Biochemist: The target is the 16S rRNA (guanine(966)-N(2))-methyltransferase RsmD.

Target sequence: MTQLLRVHGGELGGRRLSTPKGIRPSQGVVKEAIFNVLAAEVEGARVLDLFAGSGALGIEALSRGAAQATFVESEPRVVAVLKRNLAGLGLDGRARVVIADAARWSELHPTEVGKADLVLLDPPYGDAGLLAEVLAALDRSAAGTVVLEWSGKGPLPDLERLEVHRDRGYGATRLTILSPR

Starting minibinder: MTNEEFDALKNKIFDLAIELVAKLAKEVAKTGSADLFVTIEVEELDPKDPSKRIVTVTIELVRR

Predicted complex (target, then binder):
Amino acid sequence: MTQLLRVHGGELGGRRLSTPKGIRPSQGVVKEAIFNVLAAEVEGARVLDLFAGSGALGIEALSRGAAQATFVESEPRVVAVLKRNLAGLGLDGRARVVIADAARWSELHPTEVGKADLVLLDPPYGDAGLLAEVLAALDRSAAGTVVLEWSGKGPLPDLERLEVHRDRGYGATRLTILSPR
Amino acid sequence: MTNEEFDALKNKIFDLAIELVAKLAKEVAKTGSADLFVTIEVEELDPKDPSKRIVTVTIELVRR
Repeated sequence: MTQLLRVHGGELGGRRLSTPKGIRPSQGVVKEAIFNVLAAEVEGARVLDLFAGSGALGIEALSRGAAQATFVESEPRVVAVLKRNLAGLGLDGRARVVIADAARWSELHPTEVGKADLVLLDPPYGDAGLLAEVLAALDRSAAGTVVLEWSGKGPLPDLERLEVHRDRGYGATRLTILSPR
Repeated sequence: MTNEEFDALKNKIFDLAIELVAKLAKEVAKTGSADLFVTIEVEELDPKDPSKRIVTVTIELVRR
């Protein structure tokens, strides 16, 4: 039985999302937790969804009132699924899609990172080096609020501008929210 | 051409463009000397007619 991925809330709540083969869908409870905590930050926000996958997190933000979202995804076949989701939901005009490695793109586009009010991170579990590189780039480039959905294993890097504001476990997933000091 | 046929053609063209971008990214990665970034943006010219859109594809090649 294939698990369906859906927009959880907002104006597109209940709408279906396609998932690339071999990618586990995000849990609805984690998405609800993220967007309950950040309801005020999402409305009108410029969102950056690093490690976009199917677009589930960035699409949820758009459904809940974000002004626009940039989706960064390195795998072209995953990007094809992401673009179909955006088109099927009528979101193309509020979305920008970047085919790139998230760490390298973030390092080389500090102005774009600095414009983000809200950054959503769902990196592959078990790559602490990748996560550290991305967080350092976000810290250097003055990103706004950072939402990290990760395994919670291992230390976060030392950051100068971002600090942990909220940190909570949901089974095997940890939700960490970092805010500018 | 029906709207359904037009949408199918658009999807096929987009899939082929993604495959081309994938080939370009692979060639650049072989060099070990550059990063390739591809940005896709859509500007809707008429909110009542989704066929009237501008799609901009930006390709950046950045030396490491």

Structural biologist: Every structure and outcome here reflects a computed picture of the interface, with nothing measured at the bench.

Biochemist: What happens on changing the binder's phenylalanine 14 to tryptophan?

Structural biologist: The substitution is predicted to be harmless but no help, so the starting design remains the incumbent. Either ring, projecting from the binder's helix, rests against the target's Lys83. The larger one finds no additional partner.

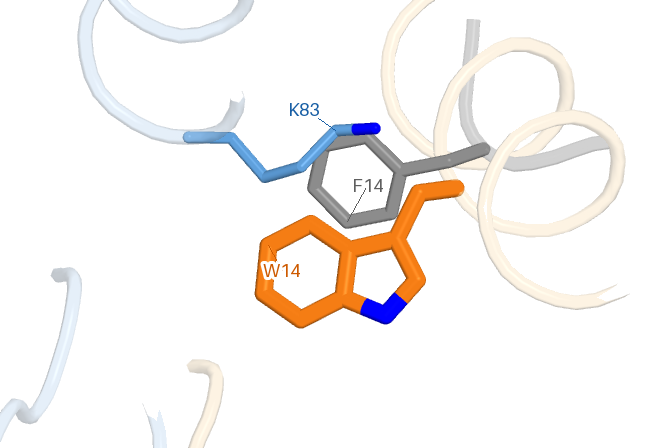
Phenylalanine 14 to tryptophan, with the old side chain in gray, the new one in orange and the target's Lys83 in blue. Only one of the repeated predictions is pictured each time, with dashes for its possible hydrogen bonds; the discussion ignores those that don't recur across predictions.

Biochemist: And phenylalanine 37 to tyrosine?

Structural biologist: Predicted affinity is far lower. Phe37, on the binder's first strand, nestles among the target's Ala100, Arg104, Trp105, Leu108 and His109, whereas the mutant cannot be placed reliably on the target. Perhaps this pocket has no room for a hydroxyl, or no hydrogen-bond partner for it.

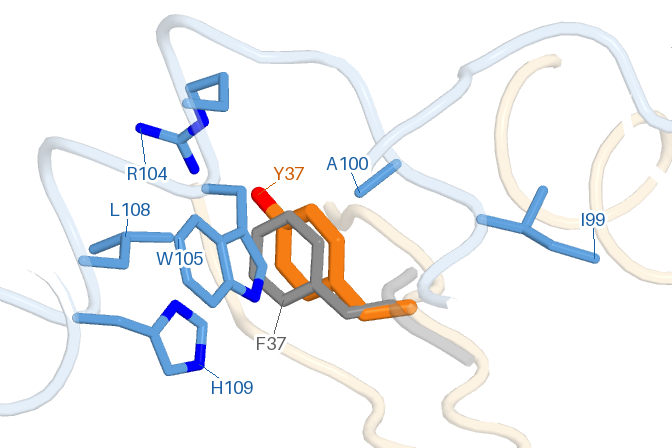
Phenylalanine 37 to tyrosine, with the target's Ala100, Arg104, Trp105, Leu108 and His109.

Biochemist: How does aspartate 35 to glutamine fare?

Structural biologist: It comes out far behind in the prediction. Asp35, also on the first strand, lies against the target's Arg104 and forms a salt bridge with it. With neutral glutamine, the binder's position becomes uncertain. Losing the charge pair probably contributes, though it may not explain the whole drop.

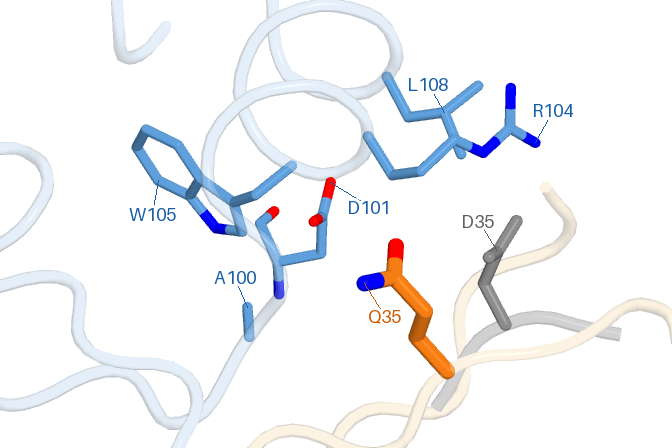
Aspartate 35 to glutamine, overlaid on the incumbent's pose near the target's Asp101 and Arg104.

Biochemist: What about phenylalanine 37 to alanine?

Structural biologist: That is expected to hurt. Alanine only grazes the target's Ile99, Ala100 and Trp105, presumably leaving the ring's pocket mostly empty. Salt bridges appear elsewhere, from binder Lys10 to target Asp92 and from binder Asp15 to target Lys83, but they apparently cannot make up the loss.

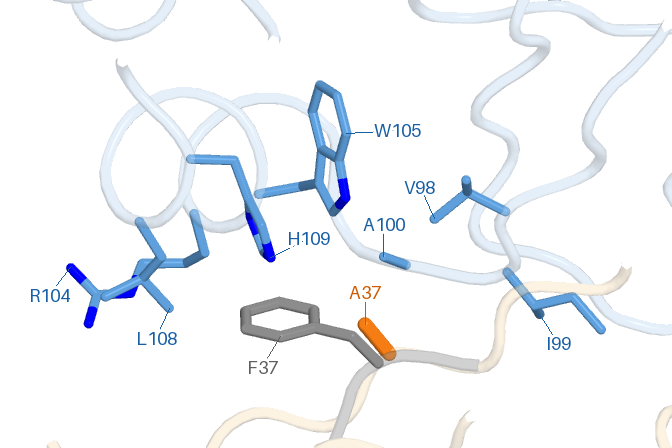
Phenylalanine 37 to alanine, with the target's Ile99, Ala100, Trp105 and their neighbors.

Biochemist: What does isoleucine 40 to leucine do?

Structural biologist: It is computed to be highly favorable, and this mutant becomes the incumbent. Both residues join the binder's first strand to the target's Val97 through a backbone hydrogen bond, but leucine also packs against that valine. Branching one carbon farther from the backbone may give it a better fit. Binder Lys10 also gains a salt bridge to target Asp92.

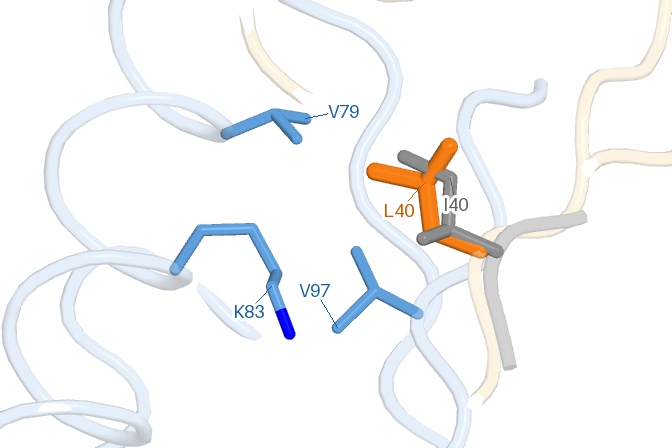
Isoleucine 40 to leucine, beside the target's Val79, Lys83 and Val97.

Biochemist: With Leu40 in place, how about valine 21 to isoleucine?

Structural biologist: Predicted affinity is lower, so valine stays. Both side chains reach from the binder's helix to the target's Ile99, and the contacts don't explain the difference.

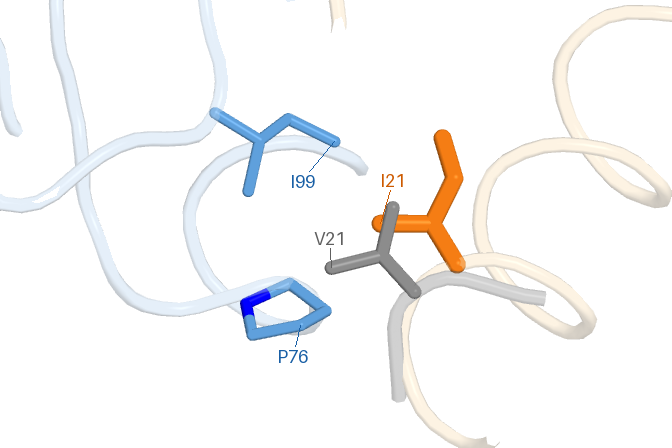
Valine 21 to isoleucine, with the target's Pro76 and Ile99.

Biochemist: And glutamate 44 to asparagine?

Structural biologist: The mutant comes out level in the prediction, and the incumbent stands. Glutamate, on the first strand, leans on Gly93 in a target loop, while asparagine hardly reaches it. That contact seems to contribute little.

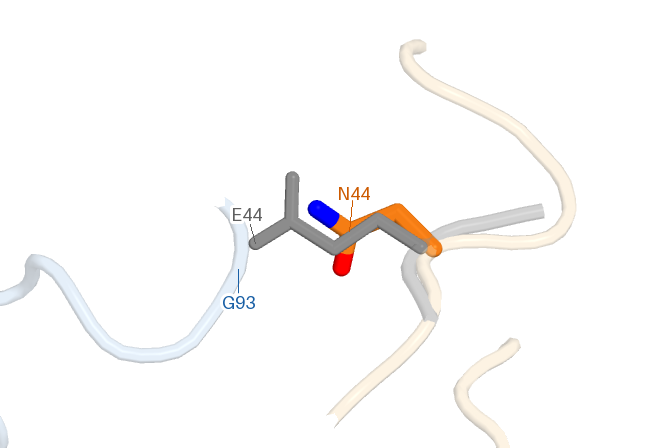
Glutamate 44 to asparagine, near the target's Gly93.

Biochemist: What comes of changing glutamate 60 to lysine?

Structural biologist: It is predicted to be harmful. Glu60, on the binder's second strand, makes a hydrogen bond to the target's His109, which lysine merely brushes. The likely cost is that bond, since a carboxylate can accept one from histidine and a charged amine cannot.

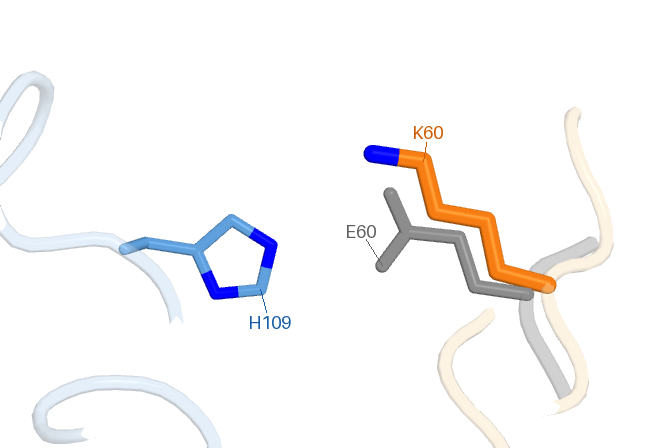
Glutamate 60 to lysine, with the target's His109.

Biochemist: How does alanine 22 to glutamate compare?

Structural biologist: Predicted affinity is about the same, so alanine is kept. Either residue at this helix position touches the target's Pro76, and the added carboxylate picks up no new interaction.

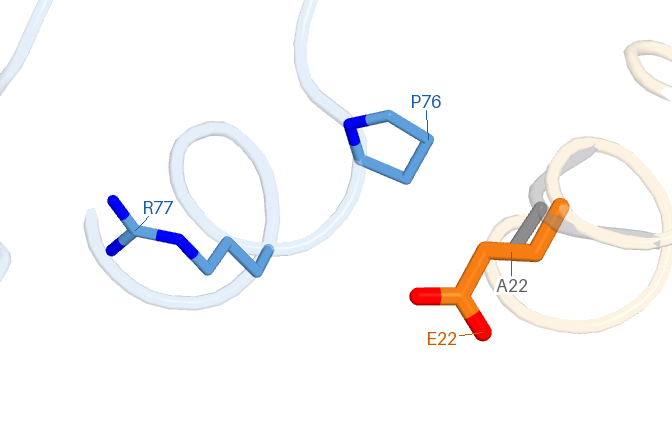
Alanine 22 to glutamate, alongside the target's Pro76 and Arg77.

Biochemist: What about phenylalanine 37 to lysine?

Structural biologist: This substitution is expected to hurt badly. The phenylalanine ring sits in the pocket by the target's Trp105 and Leu108, but with lysine no convincing arrangement of the complex emerges. A positive charge is probably unwelcome in that largely nonpolar site, especially beside the target's Arg104.

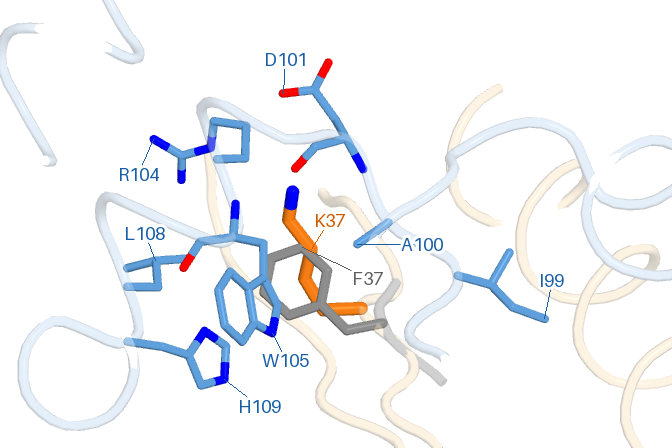
Phenylalanine 37 to lysine, overlaid on the incumbent's pose among the target's Arg104, Trp105, Leu108 and His109.

Biochemist: And aspartate 35 to valine?

Structural biologist: It is computed to be unfavorable. Valine still touches the target's Arg104 but cannot form the salt bridge. Binder Ile18 gains contact with target Ile99, and binder Arg64 pairs with target Glu107, without rescuing the mutant. Together with the glutamine result, this suggests that the negative charge matters here.

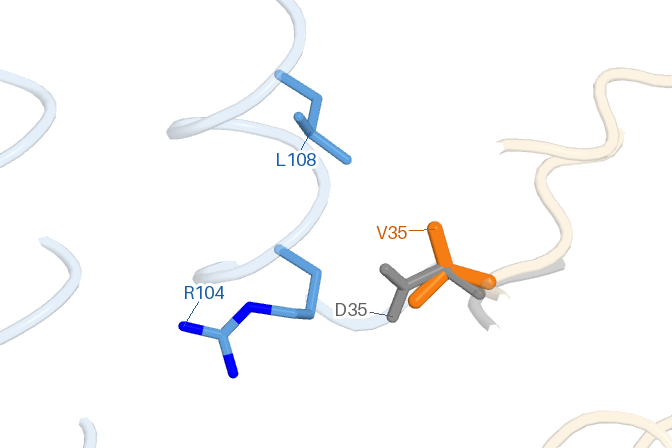
Aspartate 35 to valine, with the target's Arg104 and Leu108.

Biochemist: What is the effect of glutamate 60 to aspartate?

Structural biologist: The mutant falls behind in the prediction. The hydrogen bond to the target's His109 disappears, and aspartate makes no lasting contact with the target. It keeps the charge but is one methylene shorter, so this position appears to need reach as well as an acceptor.

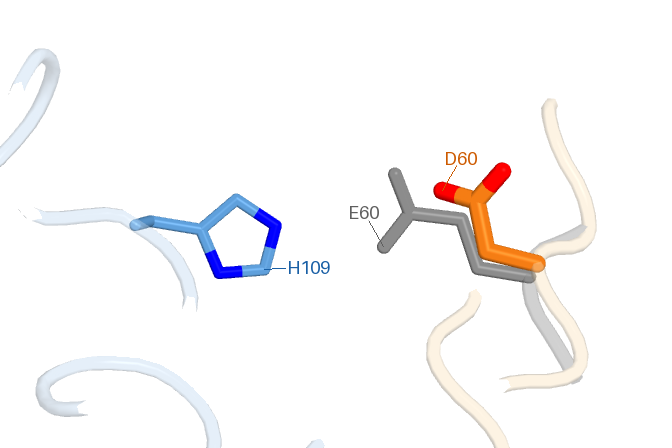
Glutamate 60 to aspartate, with the target's His109.

Biochemist: How about glutamate 41 to aspartate?

Structural biologist: That is predicted to be harmless, with no gain to displace the incumbent. In the incumbent's first strand, Glu41 lies along the target's Arg96 and forms a salt bridge with it. Aspartate keeps the contact but loses the bridge, which suggests that this particular pairing is dispensable.

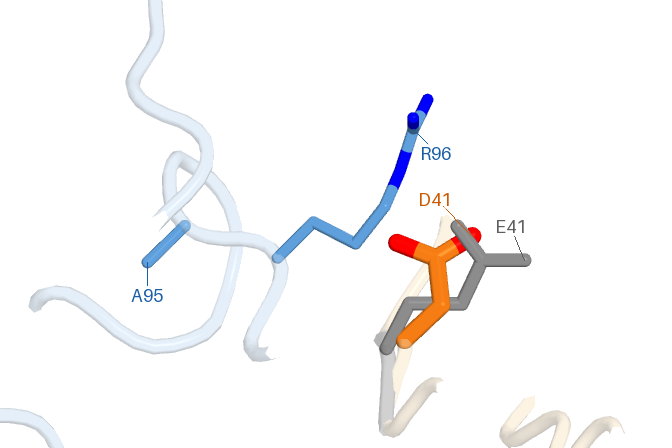
Glutamate 41 to aspartate, beside the target's Ala95 and Arg96.

Biochemist: What does alanine 25 to glutamine do?

Structural biologist: It is expected to help, and Gln25 joins Leu40 in the new incumbent. Alanine at this helix position has no consistent target partner. Glutamine hydrogen-bonds to the backbone of the target's Ser74 and settles against Pro76. Binder Val38 loses its packing against target Ile99, but the contacts made by the longer, polar side chain seem to outweigh that.

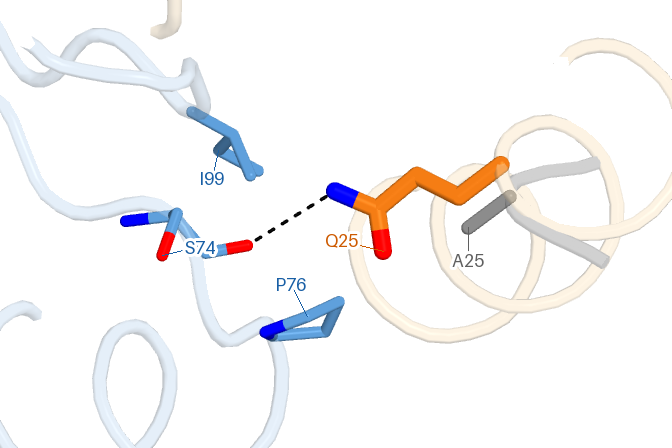
Alanine 25 to glutamine, with the target's Ser74, Pro76 and Ile99.

Biochemist: And leucine 40 to tyrosine?

Structural biologist: Predicted affinity is much lower, so leucine stays. The backbone hydrogen bond to the target's Val97 survives, but the side chain gives up its packing there and lies against the target's Lys83 instead. The ring is probably too bulky for the space that leucine fills.

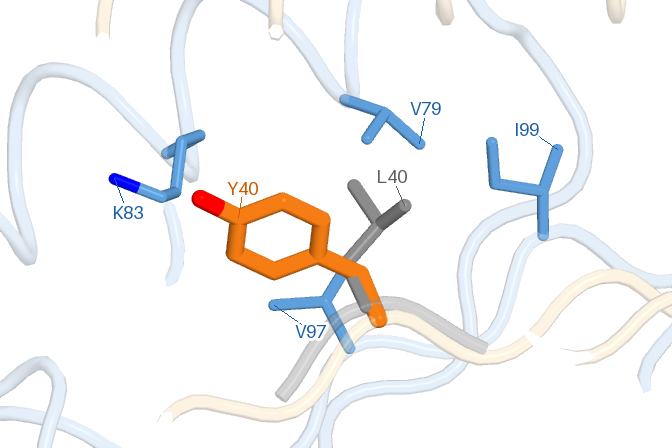
Leucine 40 to tyrosine, among the target's Val79, Lys83, Val97 and Ile99.

Biochemist: Which design ranks highest overall?

Structural biologist: The one combining isoleucine 40 to leucine with alanine 25 to glutamine. It comes out far ahead of the start in the prediction, and its interface is modelled with confidence.

Its sequence: MTNEEFDALKNKIFDLAIELVAKLQKEVAKTGSADLFVTLEVEELDPKDPSKRIVTVTIELVRR

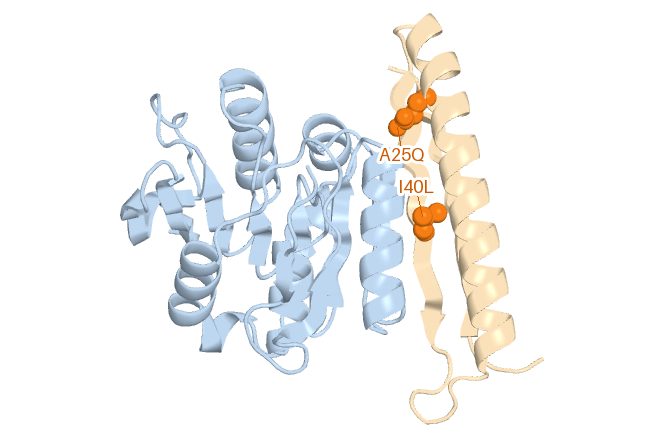
The whole final complex, with the target in pale blue, the binder in pale orange and the binder's Gln25 and Leu40 side chains as orange spheres.

Biochemist: So what does this target want from a binder?

Structural biologist: The predictions favor a strand that pairs with the target's own, through backbone hydrogen bonds from binder Val38 and Leu40 to target Ile99 and Val97, with closely fitted nonpolar side chains along it. That means phenylalanine at binder position 37, in the pocket by the target's Trp105 and Leu108, and leucine at 40 in preference to isoleucine.

Around that core they favor aspartate at 35 for the target's Arg104, glutamate at 60 to reach its His109, and glutamine at 25 for the backbone of its Ser74. They argue against tyrosine, lysine or alanine at 37, tyrosine at 40, removing the charge at 35, shortening the side chain or reversing its charge at 60, and enlarging Val21 to isoleucine. Binder positions 14, 22, 41 and 44 look more forgiving, though each judgment rests on a single substitution.